# Mutating a minibinder against a MerR family regulator

The target is a MerR family transcriptional regulator from Bacteroidota, possibly a single domain of it.

Target sequence: MSENQLITIEQICTNYGVPNSFIDSLREYELIEIITTSNVQCVHHDEVVHIEKMMRMYYDLNINMEGLDVVRRLLHQVETLQNEVNKLNNRLKNFEAI

Starting binder: SSAMEQIAQLIKNLIDYLKEAAPGKSTEKILDFVAELVVEIVLGIGDSEELANELAEAVAELLSPEDAEIFLKEYEKHLKAYN

This is the structural model for those sequences.
């Protein structure tokens, strides 16, 4: 039931203290999806956690944009396999009769 | 062999990549960051704490003794904070 909420790029940059060029770089490497509505650039609120993690890797761990893309791909593979494990566990529980 | 071992190997590959991509950062900071990701991935998709513990132990088995100790310490810290 939650409404999709968009957060403007200006709000992200202000709230996290990152330059607009950082967000531009994330977009250029296709690490985030930018949504334009009413001529304002936004991200979905679910992207905020993802942006925060990329900020920590970029500024705290000195990982460049190419490295952020590598990490994103590895994490996506982990999440995919973990989801498959979760689905199989649920099927096994449902298969075992009471 | 198991899907858990495959997931643990991917996380090990991530740790190895971060160590090479951030050569000036301490291993403890890298392991802390990855331990937090393990908690968030497993519990964030609705899986049990038992599965998260199994994954963390599987990852620790792939690390050196020193790194495993750090990783598991940070993992338990993040697990408690998540709950």
């Amino acid at each position: 039931m939650s409404e999709n909420q968009l957060i403007t790029i200006e709000q992200i940059c202000t709230n996290y203290g990152v330059p607009n060029s950082f967000i531009d770089s994330l977009r250029e490497y296709e690490l985030i999806e930018i949504i334009t509505t009413s001529n304002v650039q936004c991200v979905h609120h679910d992207e905020v956690v993802h942006i925060e993690k990329m900020m920590r890797m970029y500024y705290d761990l000195n990982i460049n944009m190419e490295g952020l893309d590598v990490v994103r791909r590895l994490l996506h593979q982990v999440e995919t396999l973990q989801n498959e494990v979760n689905k199989l566990n649920n099927r096994l529980k449902n298969f075992e009769a009471i | 062999s198991s899907a858990m071992e495959q997931i643990a190997q991917l996380i090990k590959n991530l740790i190895d990549y971060l160590k090479e991509a951030a050569p000036g950062k301490s291993t403890e900071k890298i392991l802390d960051f990855v331990a937090e990701l393990v908690v968030e991935i497993v519990l964030g998709i609705g899986d049990s704490e038992e599965l998260a513990n199994e994954l963390a132990e599987a990852v620790a088995e792939l690390l050196s003794p020193e790194d495993a100790e750090i990783f598991l310490k940070e993992y338990e810290k993040h697990l408690k904070a998540y709950n």

All structures and binding effects here are computed predictions, not measurements.

Mutant 1. Changing L to D at position 10 and K to M at position 25 weakens predicted binding relative to the template, the best binder so far. L10 lies against the target's Q77 and V78, while loop residue K25 hydrogen-bonds to the backbone of target D60. The mutant cannot be placed reliably, and either a buried charge or the missing bond could be responsible.

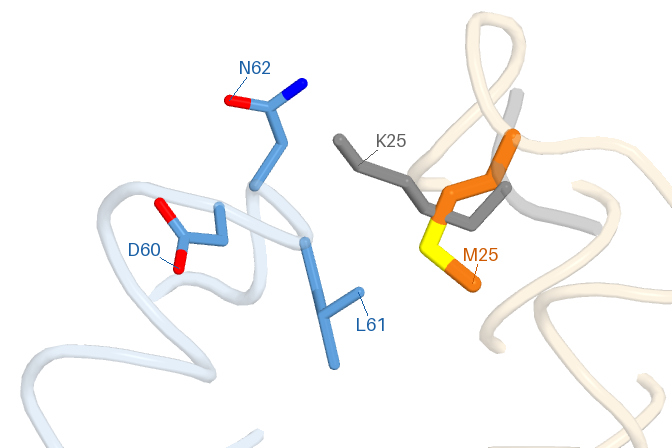
K to M at position 25 near target D60, L61 and N62, with the old side chain gray, the new one orange and the target blue. The close-ups each come from a single predicted structure, whose polar contacts are dashed; the text goes by what most predictions agree on, which may be fewer bonds.

Mutant 2. With Y to T at position 17, E to K at 36 and D to N at 47, the predicted hold is looser. In the template, Y17 covers the target's G67, V70 and V71, E36 pairs with its R56, and D47 hydrogen-bonds to its Q82. No dependable complex emerges. Losing the ring and facing arginine with a positive charge are both plausible costs.

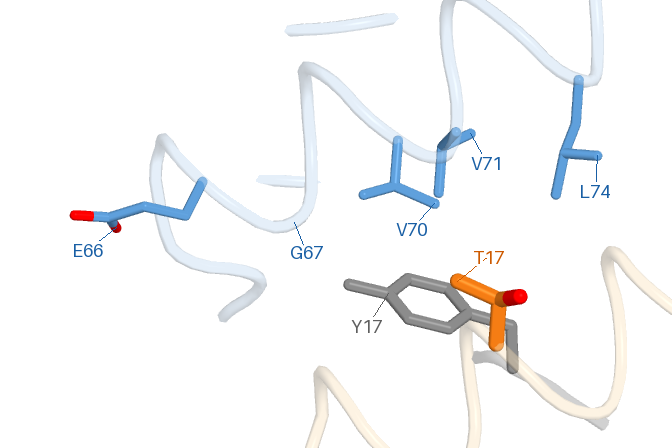
Y to T at position 17, beside target G67, V70 and V71.

Mutant 3. With Y to H at position 17 and D to N at 47, modelled binding comes out weaker, again without a trustworthy pose. Histidine, like threonine, may cover the target's valines poorly, but both mutants also carry N47, so neither position takes the blame alone.

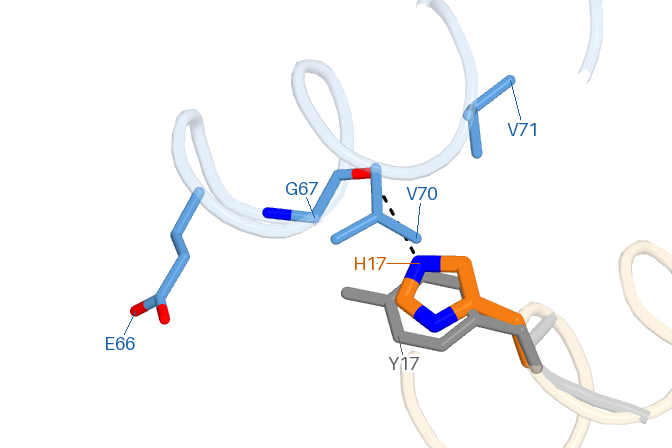
Y to H at position 17, beside target G67, V70 and V71.

Mutant 4. The takeaway for F to A at position 33 and Y to F at 82: predicted binding deteriorates. F33, on the binder's second helix, rests against target R56, M57 and L61, whereas Y82 has no lasting contact. The new pose is uncertain, but removing the ring at 33 is the likelier cause.

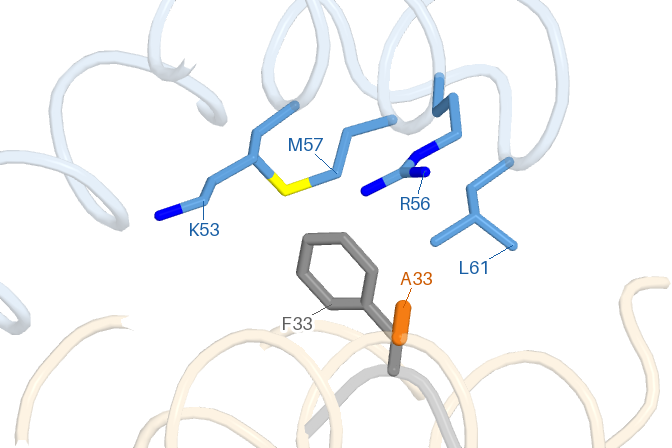
F to A at position 33, with target K53, R56, M57 and L61.

Mutant 5. A binder carrying I to H at position 11 and L to K at 18 is predicted to underperform the template. I11 only grazes the target's V78, while L18 sits against its I63. Both first-helix mutations put polar groups near greasy surface, which may be why no convincing complex forms.

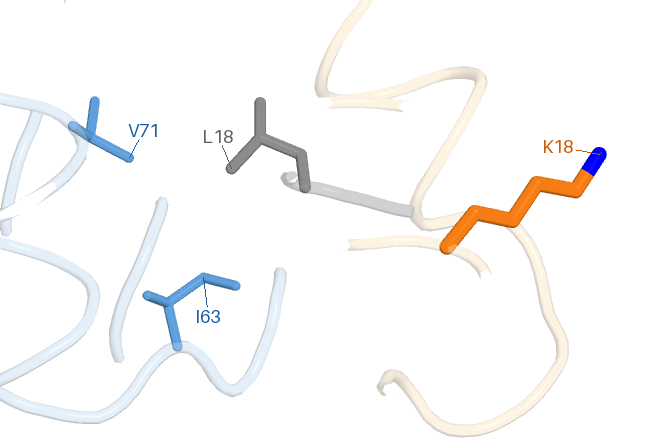
L to K at position 18, laid onto the template's pose near target I63 and V71.

Mutant 6. Make A to R at position 3, A to R at 22 and K to M at 29, and recognition is expected to deteriorate. A3 brushes target V85, loop residue A22 nestles against target L61, and K29 has no consistent partner. Arginine may be too bulky at 22, though the unreliable pose leaves this open.

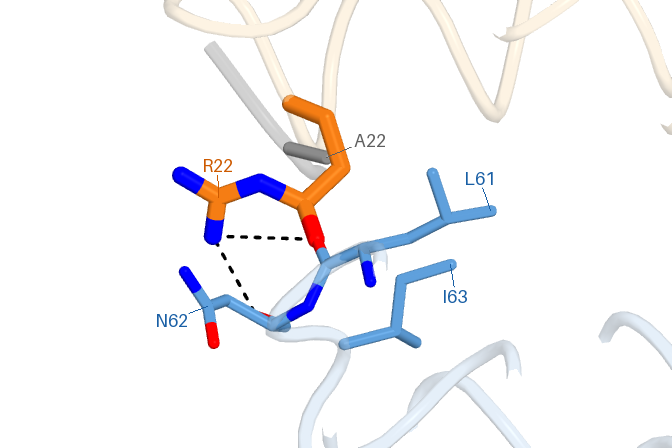
A to R at position 22, near target L61, N62 and I63.

Mutant 7. F to E at position 33 weakens predicted binding and leaves the pose unresolved. This single mutation isolates F33. Despite nearby R56, the target's M57 and L61 apparently call for a large nonpolar partner, consistent with the alanine result.

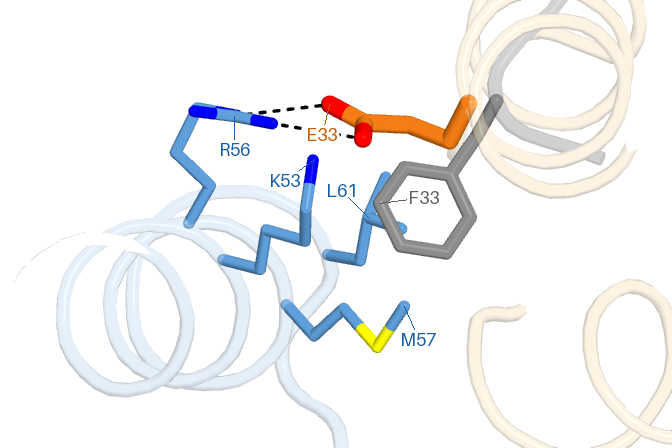
F to E at position 33, with target K53, R56, M57 and L61.

Mutant 8. With L to V at position 37, E to D at 40 and N to Q at 83, the predicted hold is firmer, and this becomes the template. V37 keeps leucine's contact with target L75 but drops the one with K53. D40 preserves the salt bridge to K53, and position 83 stays off the interface. Shorter side chains may let the second helix settle better.

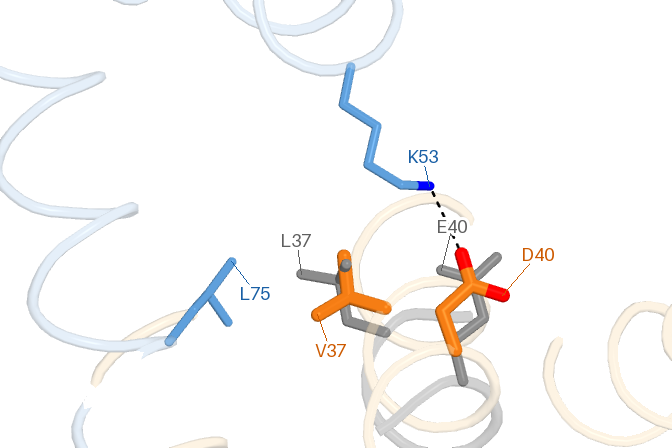
L to V at position 37 and E to D at 40, with target K53 and L75.

Mutant 9. With E to A at position 20 and E to D at 36, computed binding comes out stronger, and both mutations carry forward. Position 20 makes no regular contact either way, and D36 retains the salt bridge to target R56. Aspartate is less flexible than glutamate, which might help, but the contacts don't explain the gain.

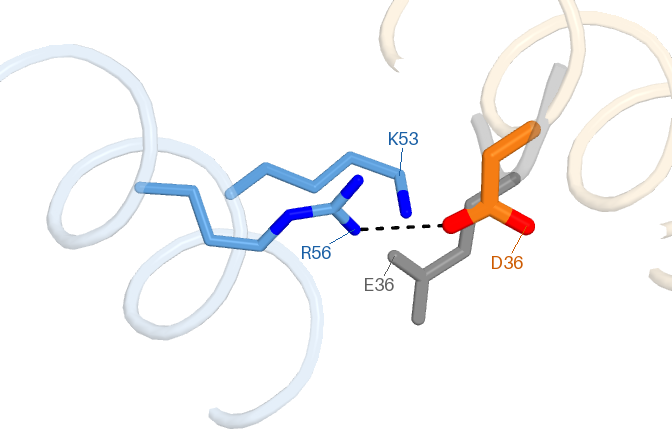
E to D at position 36, with target K53 and R56.

Mutant 10. The takeaway for S to N at position 48: predicted binding improves, giving a new template. This loop residue goes from no stable contact to skimming the target's N89 and K93, perhaps through the amide's longer reach. Binder I45 also picks up target E79, while A22 eases off target L61 and D47 loses target Q82 and N86. Those D47 contacts appear dispensable here.

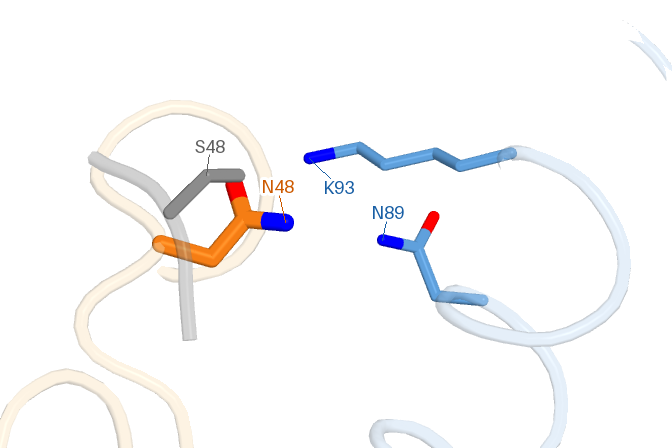
S to N at position 48, near target N89 and K93.

Mutant 11. A binder carrying M to H at position 4, A to M at 22 and I to P at 41 falls far short of the template in predicted binding, with no credible pose. M4 and A22 touch the target only lightly, but I41 presses against its V78, E79 and Q82. Proline removes that side chain and probably distorts the second helix.

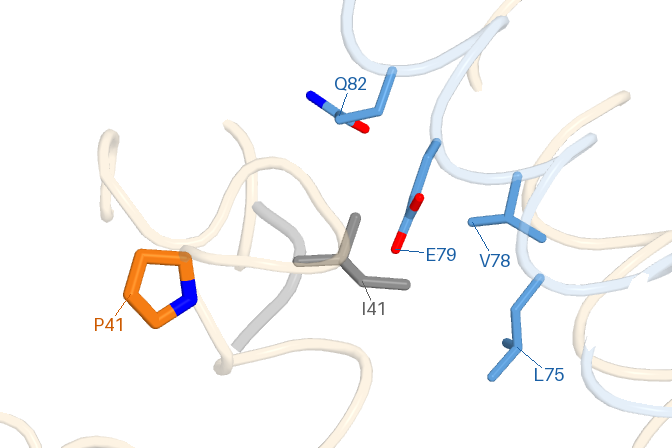
I to P at position 41, laid onto the template's pose near target V78, E79 and Q82.

Mutant 12. Make A to L at position 3, K to A at 29 and I to F at 45, and recognition is expected to improve, so this becomes the template. L3 turns a glancing contact with target V85 into real packing with E84 and V85, while position 29 remains marginal. F45 keeps target Q82, trading E79, N83 and N86 for V85. The backbones of binder I41 and G44 gain hydrogen bonds to Q82 and N86, though I7, I11 and I41 shed some packing. Better nonpolar cover of V85 plausibly contributes.

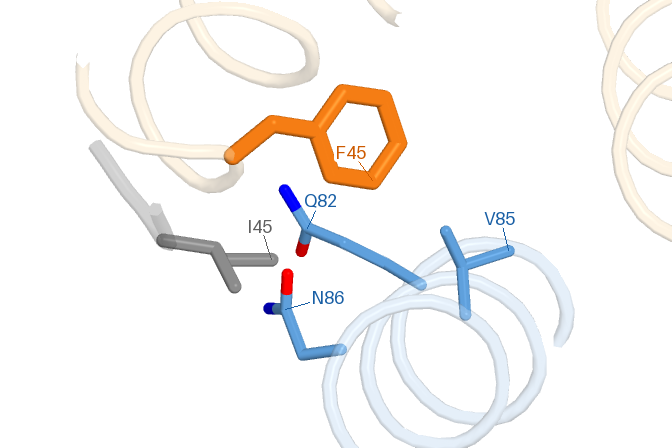
I to F at position 45, with the old binder laid onto the new pose near target Q82, V85 and N86.

Mutant 13. L to M at position 3, Q to R at 6 and K to V at 25 leave predicted binding about as is, and the template stays. M3 meets the same target residues as leucine, and R6 leans more fully on target L81. V25 keeps target L61 but cannot hydrogen-bond to the D60 backbone. Gain and loss may cancel, or both may be minor.

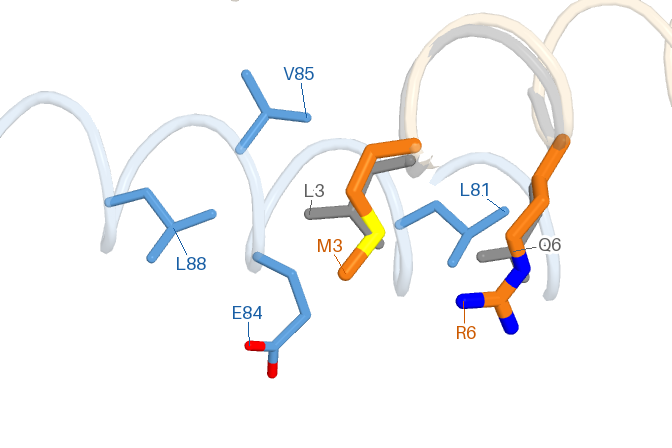
L to M at position 3 and Q to R at 6, with target L81, E84, V85 and L88.

Mutant 14. With A to W at position 22, the predicted hold is much looser. Alanine lightly contacts target L61 and I63, and tryptophan merely skims L61 and N62. The contacts don't account for so large a drop, but the loop may have little room for bulk.

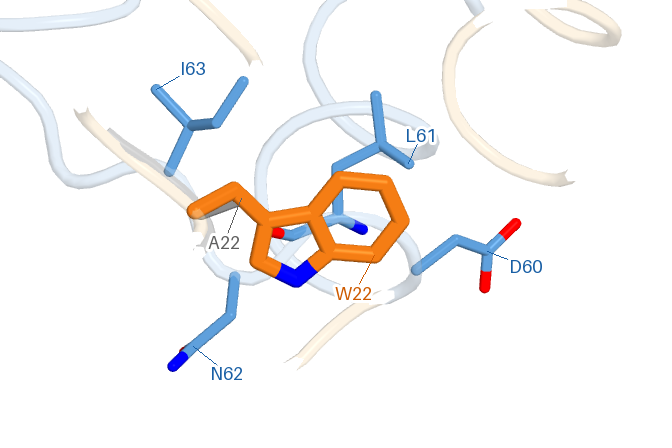
A to W at position 22, near target L61, N62 and I63.

Mutant 15. With A to V at position 22, D to E at 40 and I to S at 41, modelled binding comes out far weaker. V22 gains packing with target I63. E40 still pairs with target K53 but approaches the like-charged E52. S41 loses target V78 and the backbone bond to Q82, and binder F33 and D36 both lose K53. These losses probably outweigh the added contact.

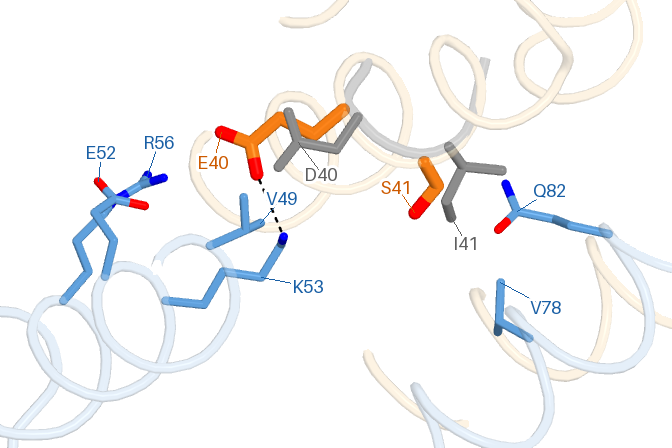
D to E at position 40 and I to S at 41, with target E52, K53, V78 and Q82.

Mutant 16. The takeaway for F to K at position 33 and D to F at 40: predicted binding deteriorates sharply, and the pose becomes unreliable. K33 would replace the ring with a positive charge beside target K53 and R56, while F40 cannot form the salt bridge to K53. Either could be costly.

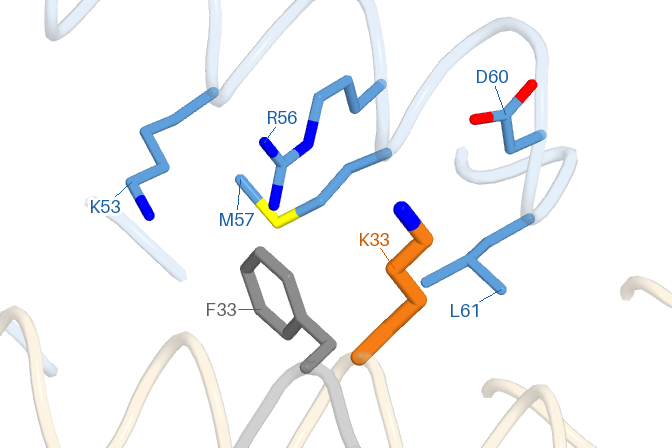
F to K at position 33, with target K53, R56, M57 and L61.

Mutant 17. A binder carrying I to Y at position 7, V to D at 37 and F to L at 45 is predicted to underperform the template badly. Y7 extends from target L81 to V78 and hydrogen-bonds to Q82, and D37 adds a salt bridge to target K53. However, L45 gives up target V85 for E79 and a backbone bond to N86, while binder L3 and L14 lose target E84 and L74. The new polar bonds may not repay disturbed packing and a partly buried charge.

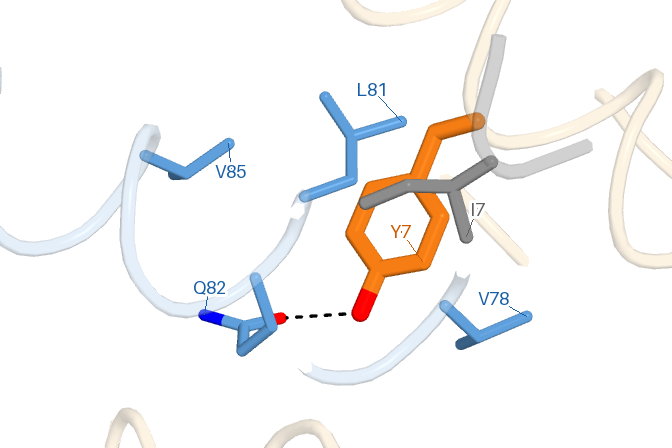
I to Y at position 7, with target V78, L81, Q82 and V85.

The best design overall is mutant 12, which includes the mutations from mutants 8, 9 and 10. It has a confidently modelled interface and far better predicted binding than the start.

Final binder: SSLMEQIAQLIKNLIDYLKAAAPGKSTEAILDFVADVVVDIVLGFGDNEELANELAEAVAELLSPEDAEIFLKEYEKHLKAYQ

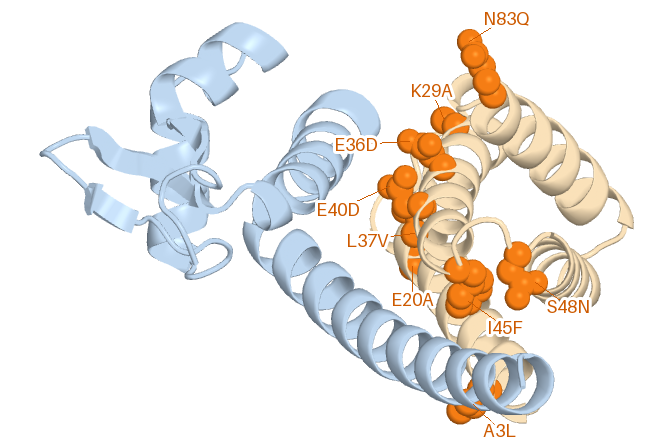
The final complex, with the target pale blue, the binder pale orange and side chains that differ from the start as orange spheres.

For this target, the predictions favor broad nonpolar coverage. On the binder's first helix, L3, I7, L10, L14, Y17 and L18 follow the target surface from V85 to I63. On the second, F33 covers target M57 and L61, I41 meets V78, and F45 meets Q82 and V85. The favored polar partners are short acids at binder positions 36 and 40 for the target's R56 and K53, with a small valine at 37, and asparagine at 48, which ends up hydrogen-bonded to target N89.

The clearest things to avoid, each tested alone, are glutamate in place of F33 and tryptophan in place of A22. Combined mutations also argue for keeping 22 small, and against polar residues in the nonpolar contacts or proline at 41. Extra hydrogen bonds and salt bridges do not by themselves guarantee better predicted binding.